Designing a nanobody against FliW

The target is flagellar assembly factor FliW: MIILKSERFGELNIDENEIIYFPLGIPGVPFDRFIIKDLIEPVKWLIAIDDTDVAMLIIQPFKYFPDYGFELSDEIVSVLDAKSEEELEIYVSLLKYNDGVAANLKSPFVINKNKKIGVQILLEDDRYSFKEPIKK

The starting nanobody is: QVQLVESGGGLVQAGGSLRLSCAASGFFLINYEMAWFRRAPGKEREFVAAIRSYDGATFYTDSVKGRFTISRDHAKNTVSLQMNSLRPEDTAVYYCATSAGYNDYRYWGQGTRVTVSA

Structure prediction before any mutation:
């Protein structure tokens, strides 16, 4: 059990077994150990444990984008140590966009919920946008 | 390698039933659809039914609604098509296919032949 004090989040009691390791890192972010904390359904925080000022809002995308899907490369499957897609949880980050909120469908987070390994991948086809608006 | 293998085709009389199965292996697809298509002699391949992995939603072409049922067994990674009240017009080679993201069925089985006799 790790206790972190954060101005933004207050006192965080972190179960070490819930820490998600990103072996490839997250582009533009100098940290590789994260937790997920509920905010308000459906929104969660992805928080760097080494600096809790580094945090981003995430959602699971499929309720809002039911046709959203993609294939994982063999390399990514190996990094995740995944045996089936059912071990995986998918999140996308949120950002402010015009008068509302948009989702980054181009660069999803893929997390092995059993192994606590995550990656952020860049989807290489043109079907999905970095800033896809979400209806309120 | 991605493999889709259909089975369960055969000869059946009109009004009868058949159950097709598709075994899938070798892919990691996120929120995929498993679908059945068919190709009748002299015709183009047409959509029959699909099931989406995220929520289990099912889709059917109009000519099979109420007669065909698509289902999925997650544990065996198979999808099935229960075909009831078969008609001679259902005679075709039936193909299993999968897509990750709509409009892009990338992987196809070899097909299983269904013949419905009068």
């Amino acid at each position: 059990m790790i206790i972190l004090k954060s101005e933004r989040f207050g006192e965080l009691n972190i179960d070490e077994n819930e820490i998600i390791y990103f072996p490839l890192g997250i582009p533009g972010v100098p940290f590789d150990r994260f937790i997920i904390k509920d905010l308000i359904e459906p929104v969660k925080w992805l928080i760097a444990i080494d600096d809790t000022d580094v945090a981003m809002l995430i959602i699971q995308p499929f309720k809002y984008f039911p046709d959203y899907g993609f294939e994982l490369s063999d390399e990514i499957v190996s990094v995740l140590d995944a045996k089936s897609e059912e071990e995986l949880e998918i999140y996308v980050s949120l950002l402010k966009y015009n008068d509302g909120v948009a989702a980054n469908l181009k660069s999803p987070f893929v997390i092995n919920k059993n192994k606590k390994i995550g990656v952020q991948i860049l989807l290489e086809d043109d079907r999905y946008s970095f800033k896809e608006p979400i209806k309120k | 390698q991605v493999q889709l293998v259909e089975s369960g085709g055969g000869l059946v009389q009109a009004g009868g039933s058949l159950r097709l199965s598709c075994a899938a292996s070798g892919f990691f697809l996120i929120n995929y659809e498993m679908a059945w298509f068919r190709r009748a002699p002299g015709k183009e391949r047409e959509f029959v039914a699909a099931i989406r992995s995220y929520d289990g939603a099912t889709f059917y072409t109009d000519s099979v609604k109420g007669r065909f049922t698509i289902s999925r067994d997650h544990a065996k990674n198979t999808v099935s098509l229960q075909m009831n009240s078969l008609r001679p017009e259902d005679t075709a080679v039936y193909y299993c296919a999968t897509s990750a993201g709509y409009n892009d069925y990338r992987y196809w089985g070899q097909g299983t032949r269904v013949t419905v006799s009068a």

All structures and outcomes here come from computation, not experiment.

The first design changes the nanobody's CDR3 with Arg106→Tyr. Owing to this change, the complex is predicted to weaken greatly. Arg106 lies near the like-charged target Arg127, so removing its charge might seem helpful, but the variant cannot be placed reliably and the contacts leave the loss unexplained. The starting nanobody remains the incumbent, the best design so far.

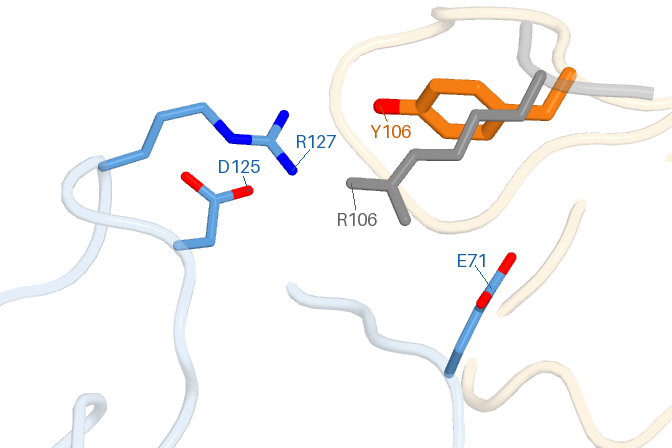
Arg106→Tyr near target Glu71, Asp125 and Arg127, with the old side chain gray, the new one orange and target residues blue. Throughout, dashed lines are the polar contacts of just the one model drawn; the description keeps to bonds found in a majority of the models.

As a result of Phe28→Ala in CDR1, much predicted affinity is lost. Phe28 forms a backbone hydrogen bond with target Leu72 and nestles among target Leu72, Val77, Leu88 and the stretch from Ala82 to Glu85. The alanine variant finds no convincing binding position, suggesting that the ring anchors the interface.

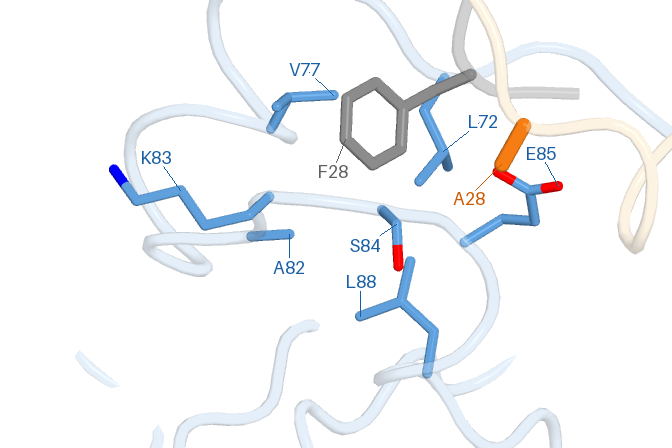
Phe28→Ala, overlaid on the earlier pose, with target Leu72, Val77 and Leu88.

One would expect the Tyr32→Gln variant to bind more tightly than the incumbent. In CDR1, Tyr32 touches and hydrogen-bonds to target Glu85, whereas glutamine makes no lasting contact. The benefit may be indirect: the backbones of binder Leu29 and Ala100 now bond to target Glu85 and Phe70, respectively, although Ala100 releases target Arg127. This design becomes the incumbent.

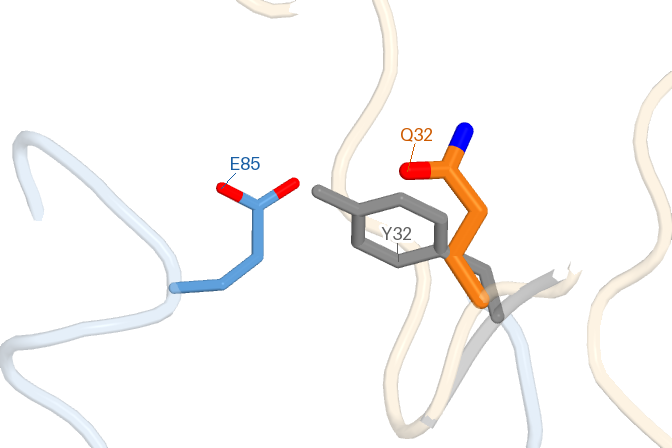
Tyr32→Gln beside target Glu85.

With Tyr102→Gly in CDR3, the modelled complex stays about as strong as before. Glycine gives up the ring's packing against target Asp67, Tyr68, Arg127 and Tyr128 but keeps the backbone bond to Asp67. New backbone bonds from binder Ala100 and Gly101 to target Arg127 may compensate. The change is not kept.

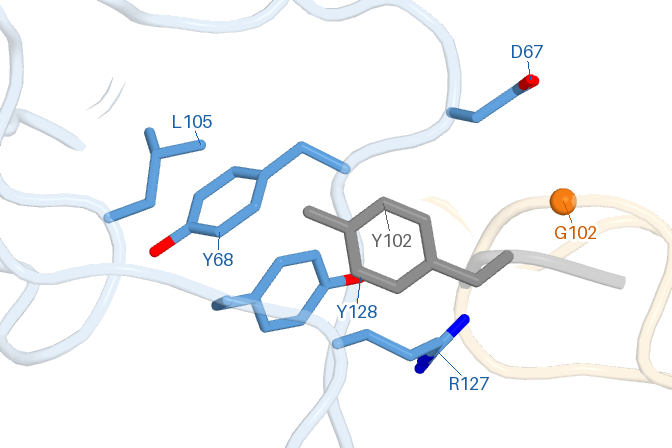
Tyr102→Gly with target Asp67, Tyr68, Arg127 and Tyr128.

As a result of Phe28→Lys, Asp104→Asn and Tyr107→Asn, predicted affinity falls sharply. Lys28 leaves the hydrophobic patch to pair with target Glu71 and Asp74. In CDR3, Asn104 loses a salt bridge to target Arg127, and Asn107 loses tyrosine's hold on target Glu71. The new charge pairs apparently cannot repay these combined losses.

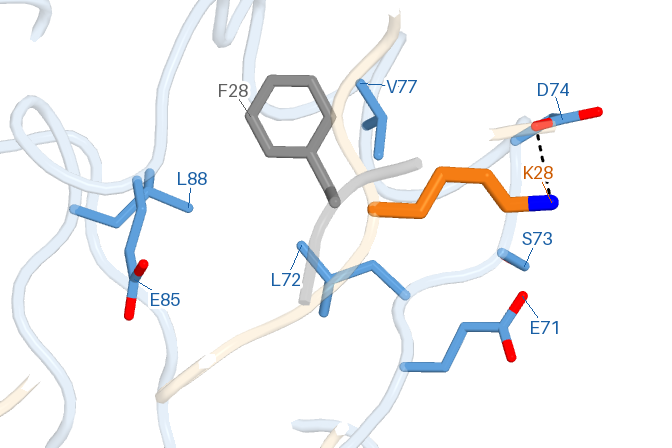
Phe28→Lys with target Glu71, Leu72, Asp74 and Val77.

A design combining Glu33→Tyr, Tyr102→Gly and Asn103→Gly would be expected to bind more tightly than the incumbent. In CDR1, Tyr33 hydrogen-bonds to target Asp67, where glutamate had no stable partner. Gly102 keeps its backbone bond to that aspartate, and position 103 stays disengaged. Removing an acid near Asp67 plausibly helps, though that change is not tested alone. All three are carried forward.

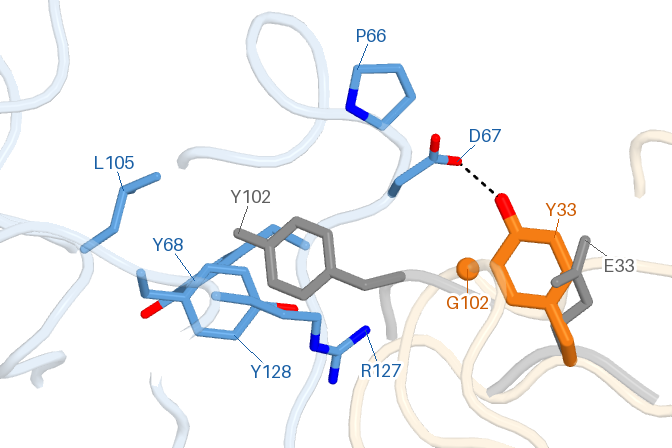
Tyr102→Gly and Glu33→Tyr with target Pro66, Asp67, Tyr68 and Arg127.

Owing to Phe28→Trp and Ala100→Trp, the predicted complex weakens. Trp28 touches the same target residues as phenylalanine, while Trp100 in CDR3 adds target Gly69 to its contact with Phe70. The contacts do not explain the decline, although the larger rings may fit less comfortably.

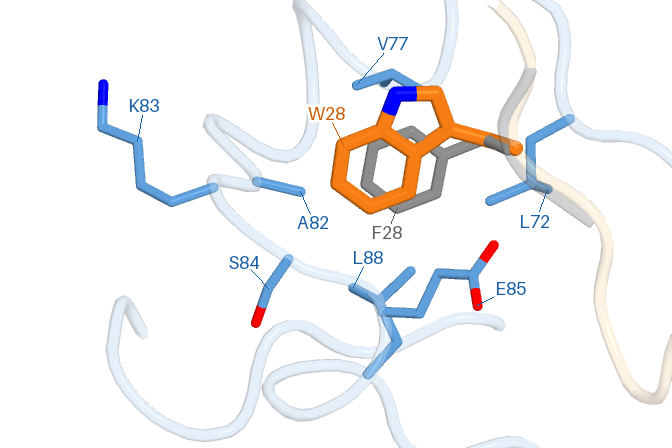
Phe28→Trp with target Leu72, Val77 and Leu88.

As a result of Tyr33→Arg and Arg106→Lys, predicted affinity is gained. Arg33 replaces the hydrogen bond to target Asp67 with a salt bridge, and Lys106 pairs with target Glu71, where the incumbent's arginine had no settled contact. Both match positive charge to an acidic target loop, a likely reason for the gain. This design becomes the incumbent.

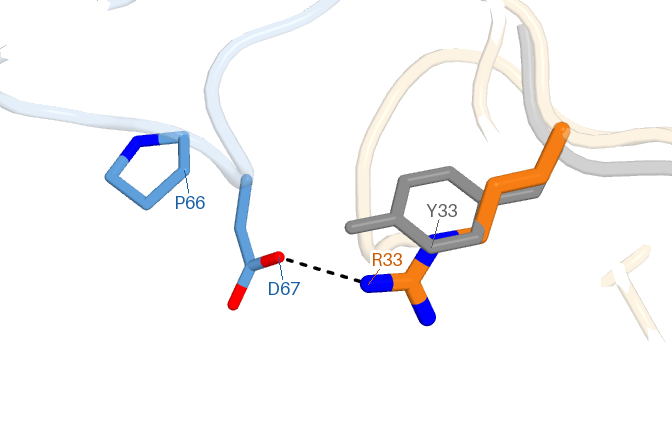
Tyr33→Arg beside target Pro66 and Asp67.

One would expect the variant with Phe27→Leu and Tyr54→His to bind about as tightly as the incumbent. Either residue at position 27 only grazes target Glu71. In CDR2, His54 still rests on target Phe62 but loses tyrosine's packing and hydrogen bond with target Lys63. The binder's Lys106 salt bridge also lapses. These losses seem tolerable, but the incumbent stays.

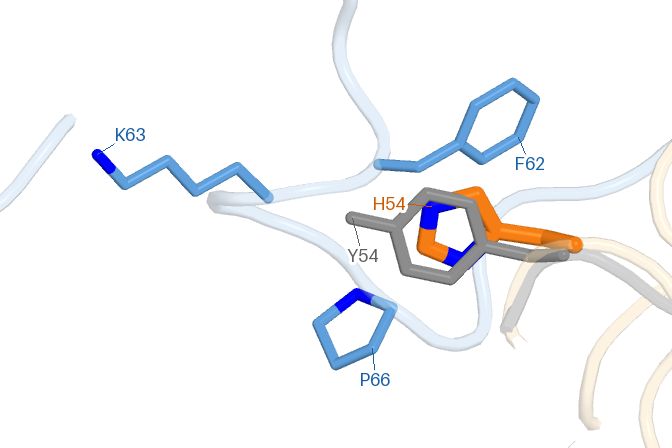
Tyr54→His with target Phe62, Lys63 and Pro66.

Owing to Arg33→Glu, Gly102→Tyr and Lys106→Arg, which all restore starting residues, the modelled complex weakens. Tyr102 recovers its broad packing, but Glu33 cannot pair with target Asp67. Arg106 keeps the bridge to target Glu71 while approaching the positive target Arg127. Poorer charge matching seems to outweigh the added packing.

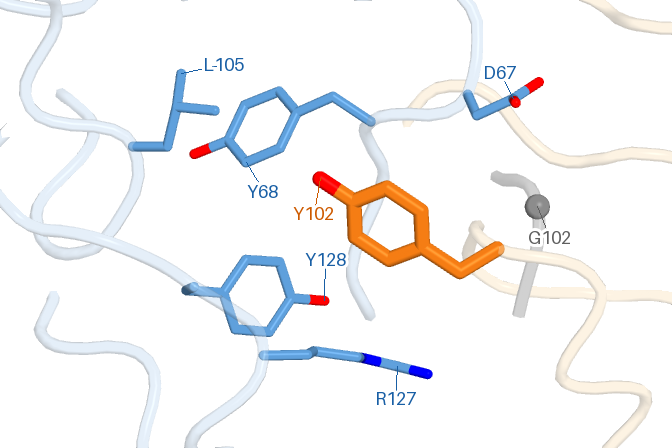
Gly102→Tyr with target Asp67, Tyr68, Arg127 and Tyr128.

As a result of Arg33→His, Arg52→Met and Tyr107→Arg, a great deal of computed affinity is lost. His33 merely brushes target Pro66 and Asp67, and Met52 in CDR2 disengages, so both salt bridges to Asp67 vanish. Arg107 pairs with target Glu71, but binder Lys106 stops doing so. Leaving Asp67 without positive partners is probably a major cost.

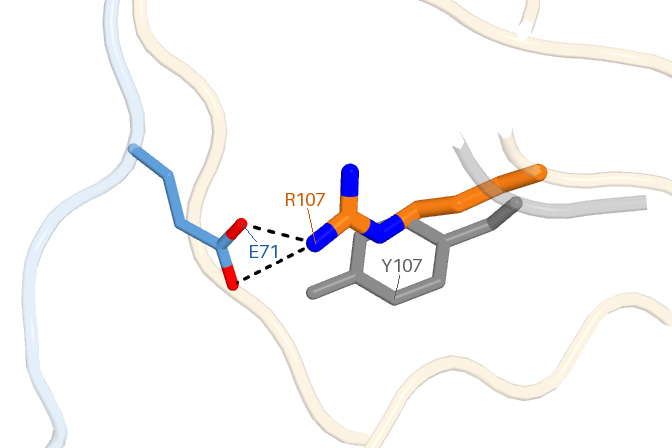
Tyr107→Arg beside target Glu71.

The variant with Gln32→Ala and Ala100→Asn would be expected to bind more weakly than the incumbent. Position 32 has no persistent contact either way. Asn100 stays against target Phe70 and gains a backbone bond to target Arg127 but leaves Gly69, while binder Tyr54 loses its bond to target Lys63. Alanine may suit position 100 better, though the two changes cannot be separated.

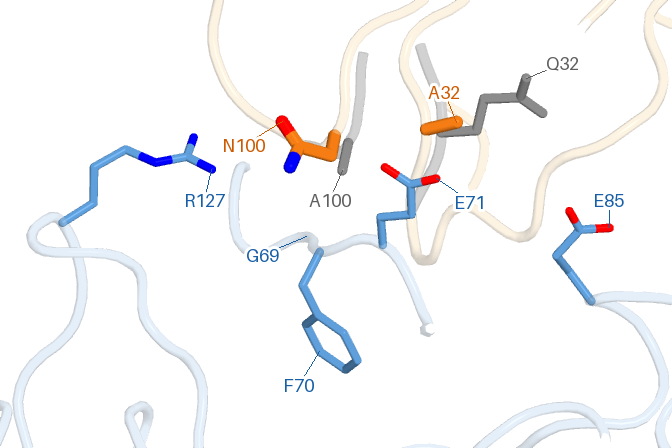
Ala100→Asn and Gln32→Ala with target Gly69, Phe70, Glu85 and Arg127.

Owing to Phe28→Tyr, Ile30→Val and Ser99→Arg, the complex is predicted to weaken. Tyr28 hydrogen-bonds to target Asp74 and abandons the stretch from Ala82 to Glu85, as though its hydroxyl drew the ring away. Val30 retains isoleucine's contacts with target Phe62, Phe70, Leu72 and Ile90, and Arg99, like serine, finds no regular partner. Binder Arg52 also loses its bridge to target Asp67.

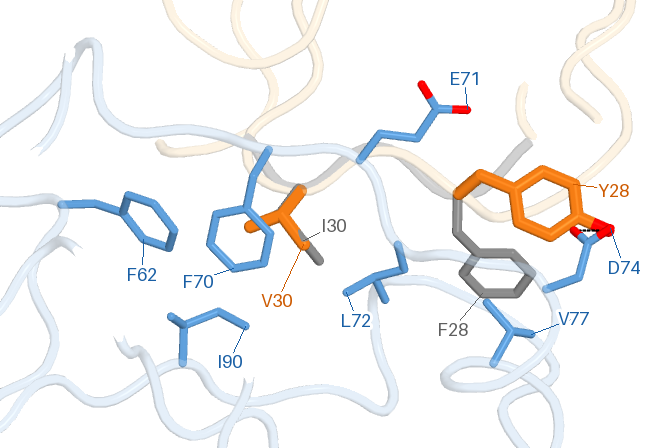
Phe28→Tyr and Ile30→Val with target Phe62, Phe70, Leu72, Asp74 and Val77.

As a result of Phe28→Arg, Gly101→Leu and Gly102→Arg, predicted affinity is lost. Arg28 trades the hydrophobic patch for a salt bridge with target Asp74, and binder Phe27 moves onto part of the vacated surface. Leu101 meets target Arg127, while Arg102 exchanges the backbone bond to target Asp67 for a salt bridge. Again, extra charge pairs appear a poor substitute for Phe28.

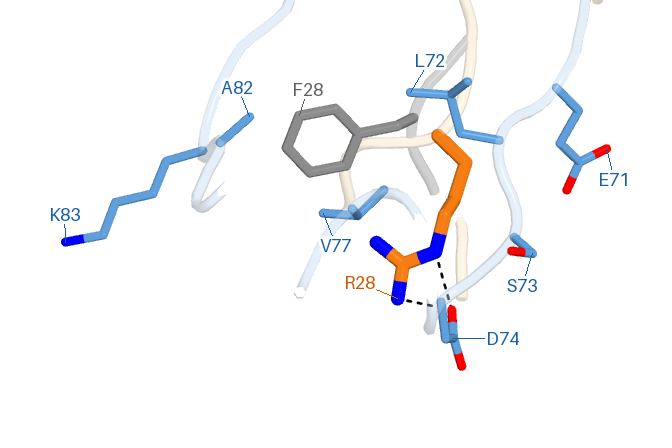
Phe28→Arg with target Glu71, Leu72, Asp74 and Val77.

One would expect the Tyr54→Met variant to bind roughly as tightly as the incumbent. Like histidine, methionine keeps the contact with target Phe62 and gives up those with target Lys63, suggesting that tyrosine's hydroxyl is dispensable. The incumbent is retained.

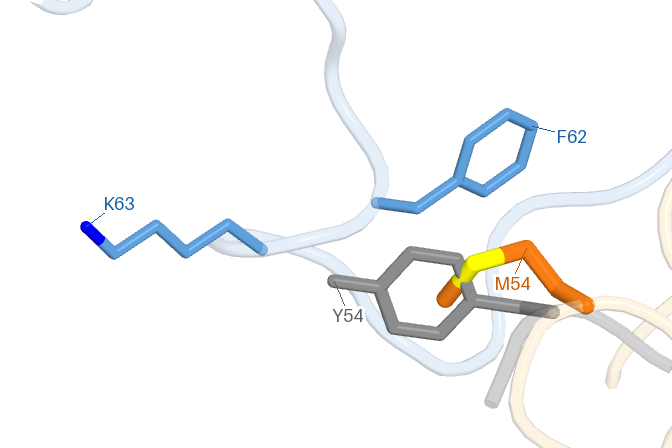
Tyr54→Met beside target Phe62 and Lys63.

Owing to Phe28→Val, Arg33→Lys and Ala100→Pro, the computed complex weakens. Val28 reaches target Leu72 and Val77 but no longer Ala82 to Glu85. Lys33 fails to hold the salt bridge to target Asp67, and Pro100 keeps target Phe70 but loses Gly69. Preserving hydrophobicity or charge may not suffice without the reach and shape of the former side chains.

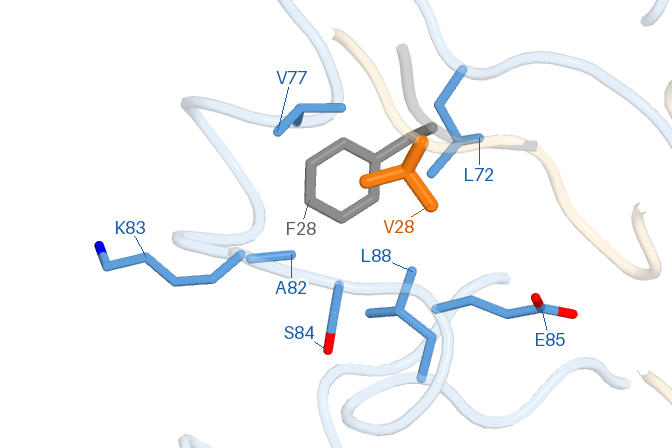
Phe28→Val with target Leu72, Val77 and Ala82 to Glu85.

As a result of Arg52→Val and Gly101→Ala, predicted affinity declines. Val52 loses arginine's packing on target Pro66 and its bridge to Asp67. Ala101 presses on Asp67, which glycine only skimmed, and binder Arg33 and Gly102 lose their bonds to it too. The interactions around this target aspartate may therefore depend on one another.

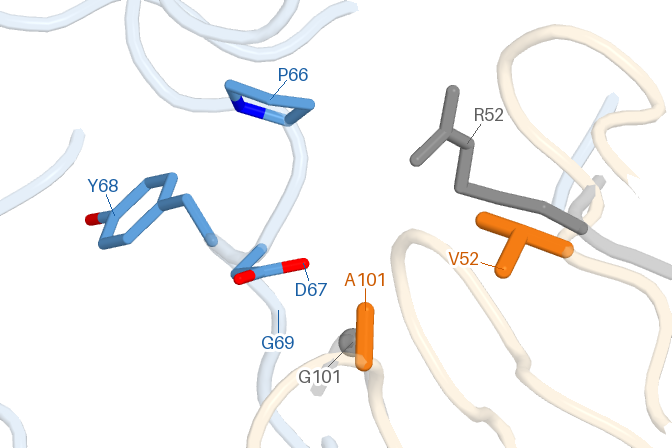
Gly101→Ala and Arg52→Val with target Pro66, Asp67, Tyr68 and Gly69.

The best design overall carries Tyr32→Gln, Glu33→Arg, Tyr102→Gly, Asn103→Gly and Arg106→Lys. Its interface is modelled with confidence, and it is predicted to bind far better than the starting nanobody.

Its sequence is: QVQLVESGGGLVQAGGSLRLSCAASGFFLINQRMAWFRRAPGKEREFVAAIRSYDGATFYTDSVKGRFTISRDHAKNTVSLQMNSLRPEDTAVYYCATSAGGGDYKYWGQGTRVTVSA

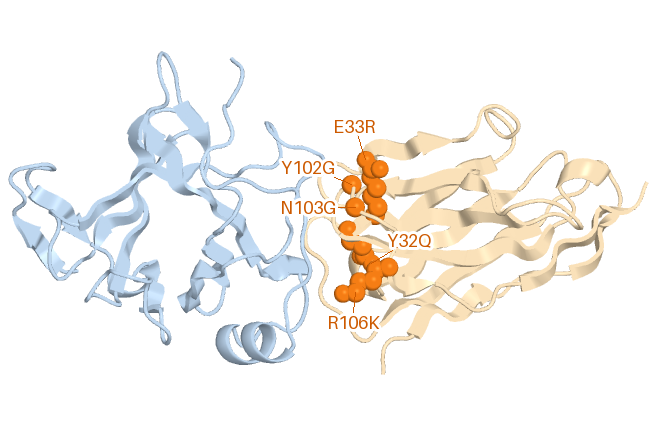
The final complex, with the target pale blue, the binder pale orange and side chains that differ from the start as orange spheres.

Against FliW, the predictions favor a hydrophobic anchor in CDR1 supported by positive charges. Binder Phe28 and Ile30 cover the target's nonpolar surface and bond to the backbone of target Leu72 and Phe70, while binder Asn31 bonds to that of target Pro66 and Tyr68. Phenylalanine is preferred at position 28: every design with a smaller, larger or more polar replacement fares worse, although only alanine is tested alone.

At the target's acidic loop, the predictions favor binder Arg33 and Arg52 facing Asp67, and binder Lys106 and Tyr107 facing Glu71. Elsewhere in the binder, glutamine is preferred to tyrosine at 32, small residues serve well from 100 to 103, and position 54 accepts several side chains that reach target Phe62. The models argue against an acid at 33, tyrosine at 106, removing the arginines around target Asp67, and trading the Phe28 anchor for more salt bridges.